User: The target is a DUF3303 domain-containing protein from a Nitrososphaeria archaeon.

Target sequence: MRKNMLFMAYWELNPQKDIREVGKVAVELRKSGKWPVDGVKIVSWYMTPSTPFWGTIVYEAENEESVFKNLLAWLNAMPGIFTTYKIAPVLPVEKAIPLALL

Starting binder: NFDLKEILEEMKEAAKENDVDRAMSLIFRFLANIDDDEDDDDDDDDDDEAEIIEEIWDFAEKLMDAIKDDKNLAAVLQ

Computed backbone of the complex, before any changes:
């Protein structure tokens, strides 16, 4: 039984970055094992199909530190890649709503 | 969770046709769906699968290099 948490990352790409170069970085990071870091799994990954490029990734991970290392991997490979980056733990809506009513 | 042989063959077809859009789509389908924890790290149960995965990684890297440099993708084929 897994006790991992879900984290949602919302990101917006810097419009100065070439999407083809971003794609190259994505392949390099995944191939080398630098992203996602060990113990983190990509559950979903969505992006807008045109400019401005933004999207979401849902990670499954044990803790916030491991998910933060995913951001660091990208920032080290391509400084300035994101104009916005937000990450927070998330729950399925049926679990989140009762907590919000407390 | 997806057909690795089919992905590799489709990537080769996209390269032959110099179809950048299709090549990018296939690369990211692989990136988004490959399950590192189940498929590769701690088991040597399926050496054929591991070889196909490694071939896909090598081909994807070469395709992205060609795409970044605006080169004909067919050059990646041997």
């Amino acid at each position: 039984m897994r006790k991992n948490m879900l984290f949602m990352a919302y990101w917006e790409l810097n419009p100065q970055k070439d999407i083809r170069e971003v794609g190259k970085v994505a392949v390099e990071l995944r191939k080398s094992g630098k992203w996602p870091v060990d113990g983190v799994k990509i559950v979903s990954w969505y992006m807008t199909p045109s400019t401005p490029f933004w999207g979401t990734i849902v990670y499954e991970a044990e803790n916030e530190e491991s998910v933060f290392k995913n951001l660091l991997a990208w920032l080290n490979a391509m400084p300035g890649i994101f104009t916005t980056y937000k990450i927070a733990p998330v729950l399925p809506v049926e679990k989140a709503i009762p907590l919000a009513l407390l | 969770n997806f057909d690795l042989k089919e992905i590799l063959e489709e990537m080769k077809e996209a390269a032959k046709e110099n179809d950048v859009d299709r090549a990018m789509s296939l690369i990211f389908r692989f990136l988004a769906n490959i399950d590192d924890d189940e498929d590769d790290d701690d088991d040597d149960d399926d050496d054929d699968e591991a070889e196909i995965i490694e071939e896909i990684w090598d081909f994807a890297e070469k395709l992205m290099d060609a795409i970044k440099d605006d080169k004909n993708l067919a050059a990646v084929l041997q």

Reply: All structures and effects on binding here are computed from a model of the interface, not measured.

User: The first step changes the binder's phenylalanine 28 to methionine and isoleucine 34 to valine. Phe28 rests against target Gly23, Ala26 and Trp45, while Ile34 grazes Arg30. True or false: predicted binding weakens.

Reply: True, by a lot. The variant cannot be placed reliably on the target, and this step cannot separate the two replacements. The start remains the parent sequence.

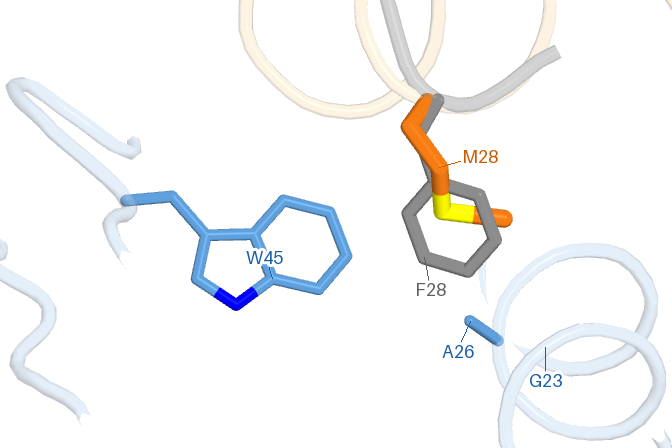
Phenylalanine 28 to methionine near target Gly23, Ala26 and Trp45, with the old side chain gray, the new one orange and target residues blue. Dashes in these pictures mark polar contacts in a single prediction; the text goes by what most predictions agree on, which may be fewer bonds.

User: Aspartate 39 to glutamate, at a loop position with no lasting target contact: predicted gain, loss or wash?

Reply: A wash, so it is not kept. Glu39 also stays clear of the target, though binder Trp57 picks up target Val27.

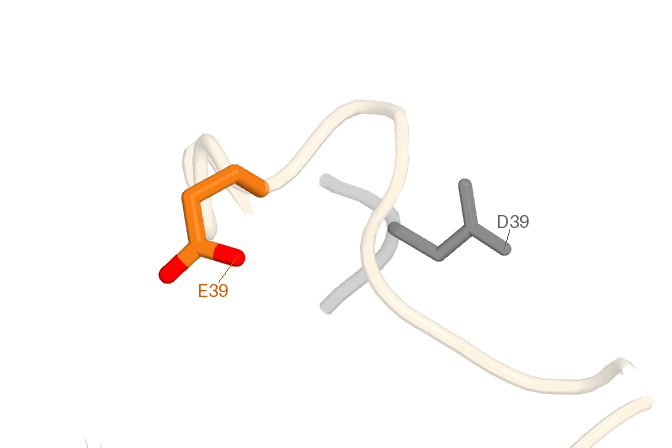
Aspartate 39 to glutamate, with the old binder overlaid on the new pose and no target residue nearby.

User: Should phenylalanine 28 to methionine alone, facing target Gly23, Ala26 and Trp45, count as a predicted gain?

Reply: No, it loses binding and has no dependable pose. This parent sequence may need the rigid ring to seat helix 2.

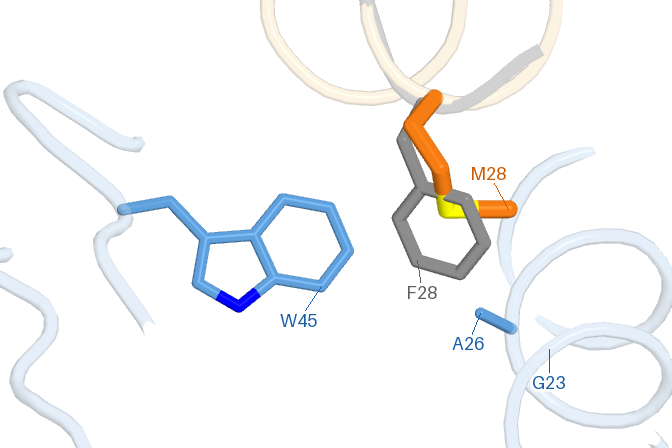
Phenylalanine 28 to methionine beside target Gly23, Ala26 and Trp45.

User: Take methionine 24 to phenylalanine with lysine 68 to valine. Met24 has no steady partner, and Lys68 lies against target Glu21 and Lys24. Good or bad for predicted binding?

Reply: Good, and this becomes the parent sequence. Phe24 covers target Ile19, Arg20 and Gly23, Val68 adds Arg20 to the lysine's contacts, and Trp57 reaches Val27. Extra nonpolar burial and less positive charge beside a basic helix could both help, so neither replacement gets sole credit.

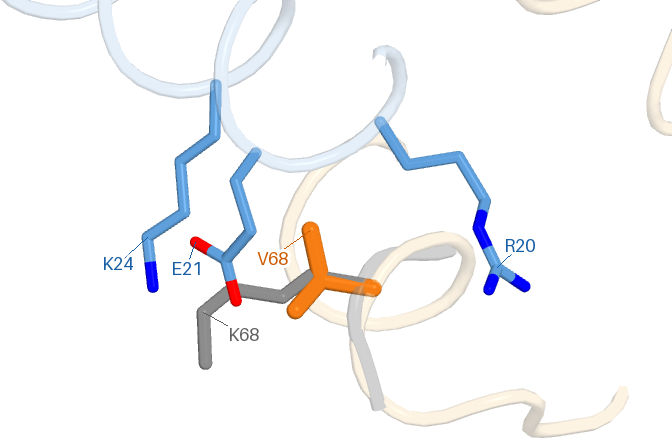
Lysine 68 to valine beside target Arg20, Glu21 and Lys24.

User: Ile67, in helix 3, leans on target Arg20. True or false: isoleucine 67 to tyrosine is predicted to bind less tightly.

Reply: True, far less, with no trustworthy pose. The ring may be too bulky here.

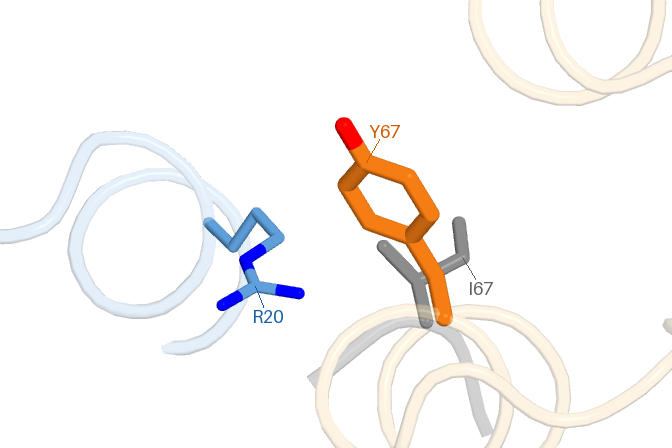
Isoleucine 67 to tyrosine near target Arg20.

User: Asp58 forms a salt bridge with target Lys31. For aspartate 58 to leucine, is the prediction a gain, loss or wash?

Reply: A loss. Leu58 only brushes that lysine, and losing the charge pair is the likely cost.

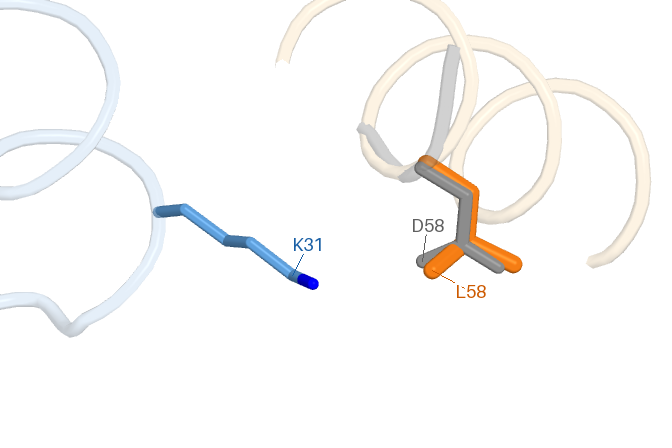
Aspartate 58 to leucine near target Lys31.

User: Asp47, in helix 3, makes no regular target contact. Is aspartate 47 to glutamate expected to gain binding?

Reply: No, it is neutral and is not carried forward. Glu47 keeps the charge and likewise finds no partner.

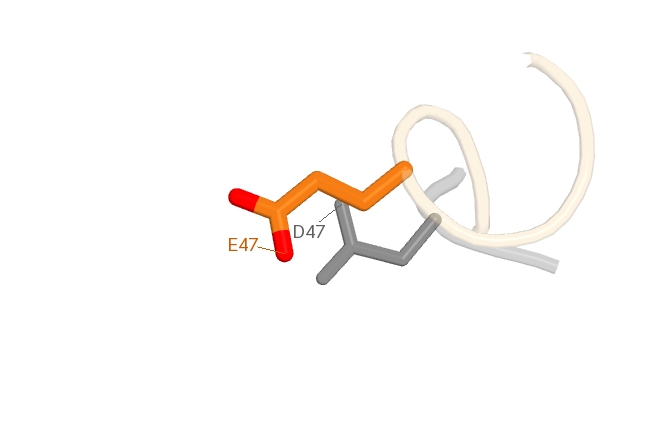
Aspartate 47 to glutamate, with no target residue nearby.

User: Leu31 nestles among target Ala26, Val27, Arg30 and Trp45, with a backbone hydrogen bond to Arg30. Good or bad for modelled binding: leucine 31 to phenylalanine?

Reply: Very bad. Phe31 touches the same four residues but loses the hydrogen bond. The larger ring may hold the backbone away from the target.

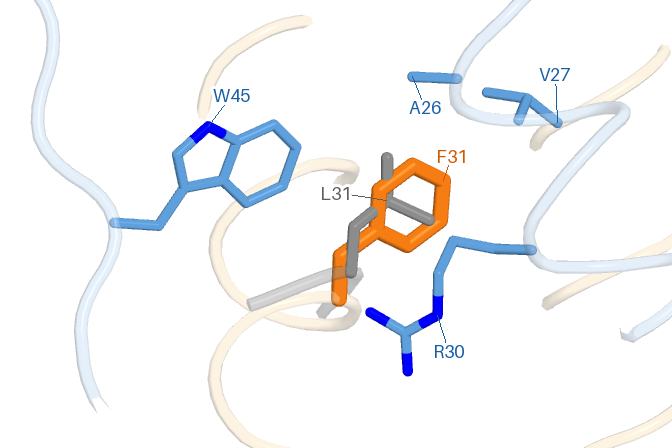
Leucine 31 to phenylalanine among target Ala26, Val27, Arg30 and Trp45.

User: Try leucine 31 to histidine at that same site, with glutamate 38 to alanine, where Glu38 skims target Lys41. True or false: predicted binding falls.

Reply: True, steeply, and no convincing pose emerges. A polar ring may suit leucine's site poorly, but Ala38 could contribute too.

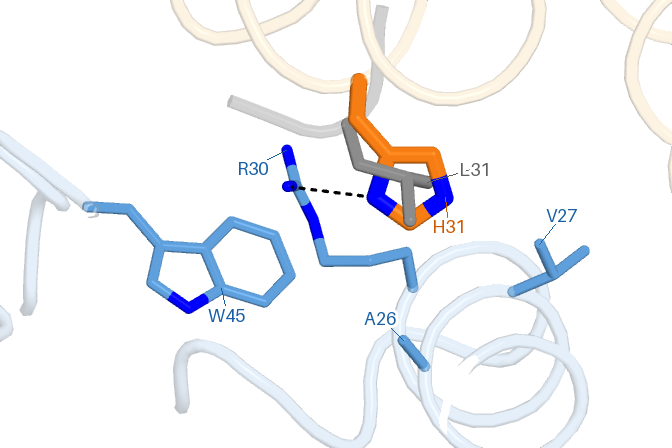
Leucine 31 to histidine near target Ala26, Val27, Arg30 and Trp45.

User: And leucine 31 to glutamate, among those same four target residues: predicted gain, loss or wash?

Reply: A loss. Glu31 keeps the backbone bond to target Arg30 and adds a hydrogen bond to Val27's backbone, but leaves Trp45. Binder Asp65 also nears the like-charged target Glu28. Together, the position 31 variants suggest that both leucine's shape and its nonpolar character matter.

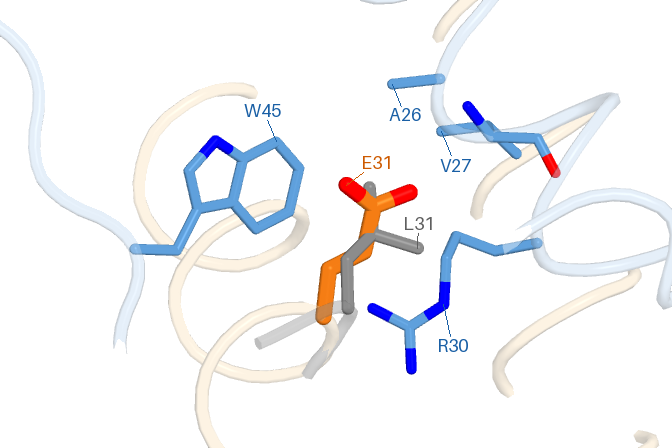
Leucine 31 to glutamate among target Ala26, Val27, Arg30 and Trp45.

User: Phe24 covers target Ile19, Arg20 and Gly23, and Phe28 covers Gly23, Ala26 and Trp45. Is phenylalanine 24 to histidine with phenylalanine 28 to lysine a predicted gain?

Reply: No, it is a large loss, with no reliable placement. Polar groups probably fit this largely nonpolar patch badly, though their separate effects are unknown.

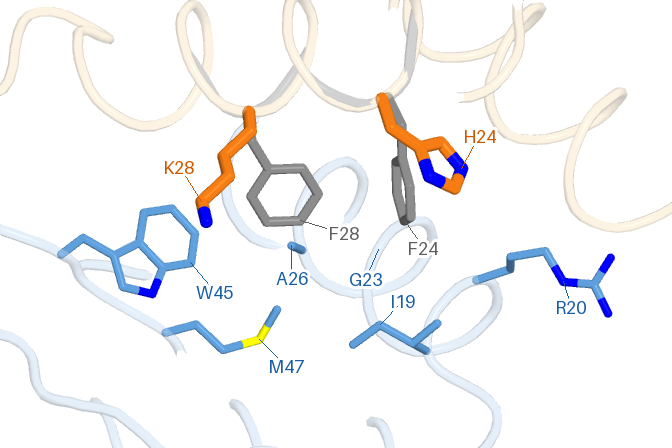
Phenylalanine 24 to histidine and phenylalanine 28 to lysine, overlaid on the earlier pose near target Ile19, Arg20, Gly23, Ala26, Trp45 and Met47.

User: Met64 lies across target Gly23, Lys24 and Val27. Good or bad for computed binding: methionine 64 to glutamate?

Reply: Very bad. Glu64 retains those contacts and hydrogen-bonds to the backbone of target Lys24, but one bond probably cannot repay the cost of burying a charge.

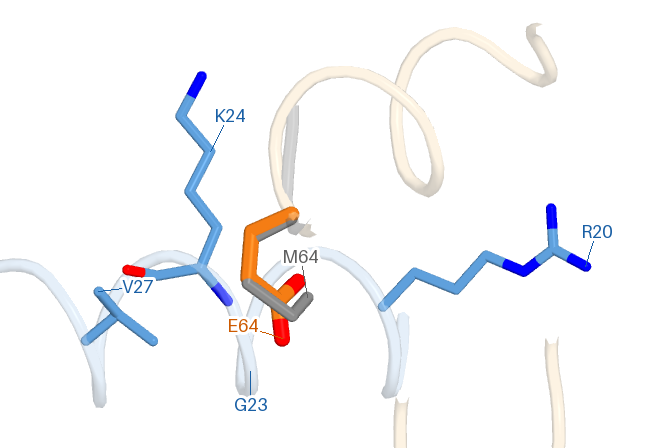
Methionine 64 to glutamate beside target Arg20, Gly23, Lys24 and Val27.

User: Phe28 still faces target Gly23, Ala26 and Trp45. True or false: phenylalanine 28 to methionine is predicted to weaken the current parent sequence.

Reply: False, it binds more tightly and becomes the parent sequence. Met28 touches only target Gly23. Binder Asp36 pairs with Arg30, Asp37 meets Lys41, and Asp65 nears Glu28. Since this replacement hurt before Phe24 and Val68 arrived, they may now anchor the binder enough for a flexible side chain to help. Met28's own contact does not explain the gain.

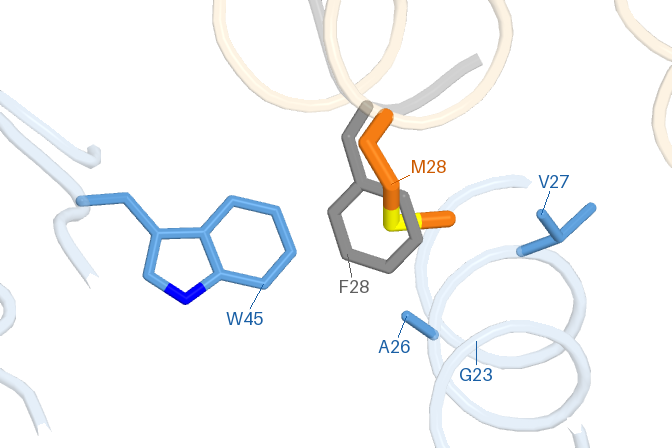
Phenylalanine 28 to methionine near target Gly23, Ala26, Val27 and Trp45.

User: Asp35, in the loop, has no persistent partner. Aspartate 35 to glutamate: expected gain, loss or wash?

Reply: A wash, and it is left out. Glu35 finds no partner either. Binder Asp37 slips off target Lys41, suggesting that contact matters little.

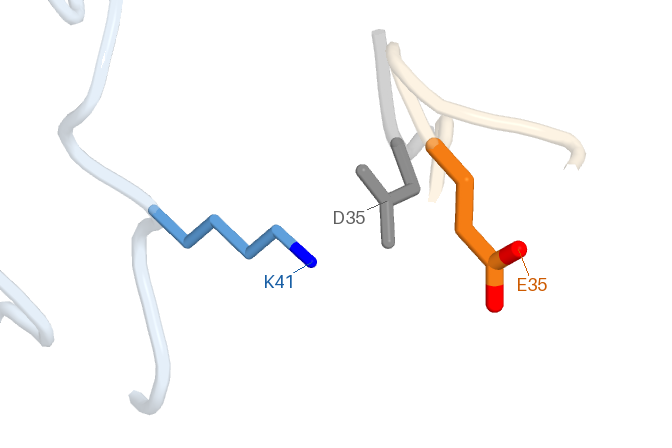
Aspartate 35 to glutamate near target Lys41.

User: Val68 sits against target Arg20, Glu21 and Lys24. Does valine 68 to arginine count as a predicted gain?

Reply: No, it loses binding. Arg68 keeps target Glu21 and Lys24 but leaves Arg20. Among several shifts elsewhere, binder Met64 and Ile67 gain contacts with Arg20, while Asp58 loses its bridge to Lys31. Positive charge between two basic target residues is probably unfavorable, which also fits the earlier gain when Lys68 was replaced.

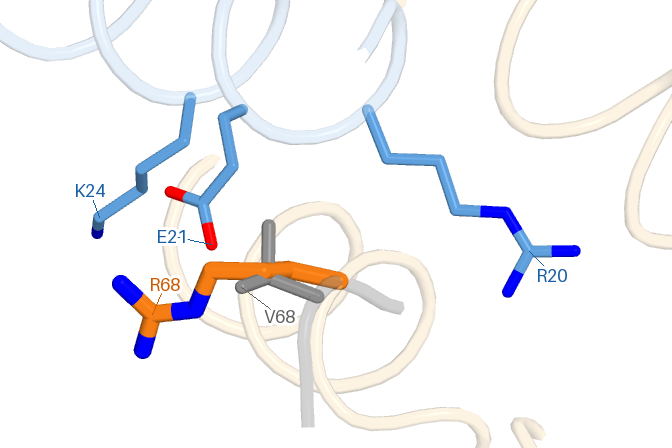
Valine 68 to arginine beside target Arg20, Glu21 and Lys24.

User: Good or bad for predicted binding: methionine 64 to glutamine, where Met64 spans target Gly23, Lys24 and Val27?

Reply: Bad. Gln64 holds those contacts and hydrogen-bonds to the backbone of target Arg20. With glutamate also losing, the site seems to disfavor polar groups even when uncharged.

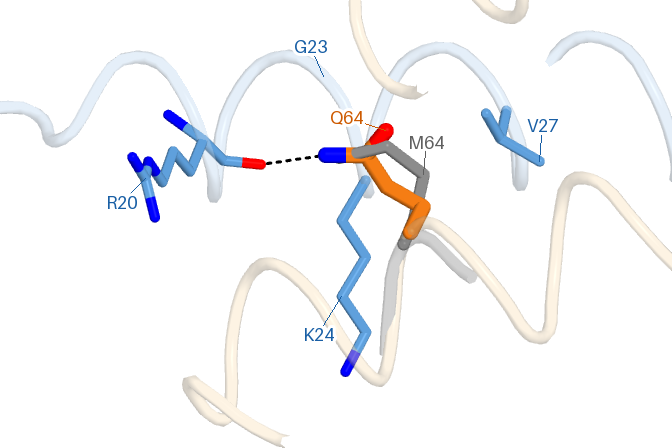
Methionine 64 to glutamine beside target Arg20, Gly23, Lys24 and Val27.

User: Trp57 rests on target Arg30 and Lys31. True or false: tryptophan 57 to tyrosine lowers predicted binding.

Reply: False, binding improves, giving a new parent sequence. Tyr57 keeps both contacts. Binder Ala60 reaches target Val27, and Met28 and Ala32 meet Trp45, while Met28 leaves Gly23, Leu31 leaves Trp45 and Asp37 leaves Lys41. The smaller ring may let the helices settle more snugly.

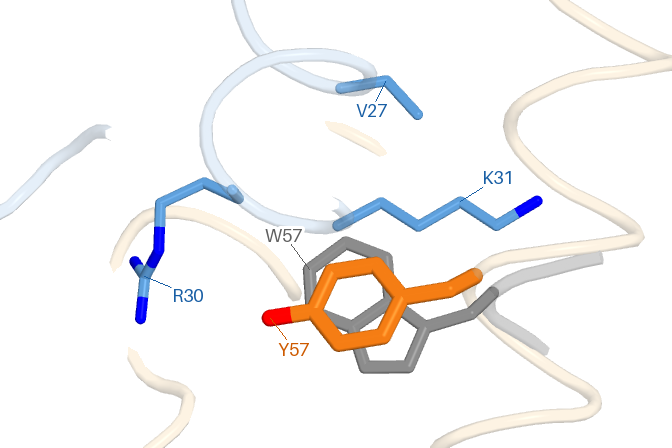
Tryptophan 57 to tyrosine near target Val27, Arg30 and Lys31.

User: Ile34 now makes a backbone hydrogen bond to target Arg30. Isoleucine 34 to aspartate: predicted gain, loss or wash?

Reply: A loss. Asp34 keeps that bond and adds a salt bridge to Arg30. However, binder Met28 and Ala32 leave target Trp45, with Met28 returning to Gly23, and Ile67 loses its backbone bond to Arg20. The new charge pair may pull the binder from a better fit.

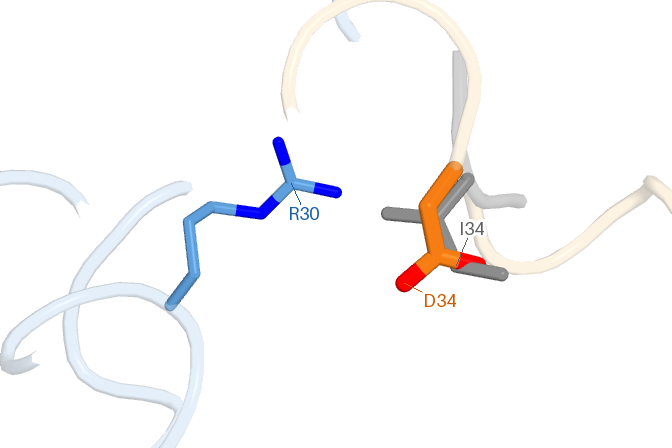
Isoleucine 34 to aspartate beside target Arg30.

User: Which design comes out best overall?

Reply: The one carrying Phe24, Met28, Tyr57 and Val68. It is predicted to bind far better than the start, with a confidently modelled interface.

Final binder: NFDLKEILEEMKEAAKENDVDRAFSLIMRFLANIDDDEDDDDDDDDDDEAEIIEEIYDFAEKLMDAIVDDKNLAAVLQ

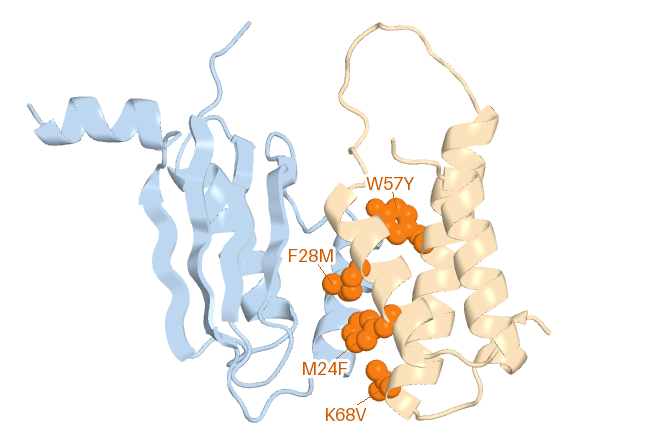
The final complex, with the target pale blue, the binder pale orange and side chains that differ from the start as orange spheres.

User: What does this target want from a binder?

Reply: The predictions favor nonpolar cover along the target helix from Ile19 to Lys31, and on strand residue Trp45. Binder Leu31 and Met64 appear central, with Phe24, Ile67 and Val68 gathered around target Arg20. Tyrosine is preferred to tryptophan at 57. Met28, beside target Trp45, is favored only once Phe24 and Val68 are present.

Acidic binder residues complement the target's basic ones: Asp36 with Arg30, Asp58 and Glu61 with Lys31, and Asp65 with Lys24. Of these, only Asp58 is tested directly. Swapping aspartate for glutamate at 35, 39 or 47 changes little.

The predictions disfavor large rings at binder positions 31 and 67, polar side chains at 31 and 64, arginine at 68 and aspartate at 34. An added hydrogen bond or salt bridge does not appear to make up for disturbing the nonpolar fit.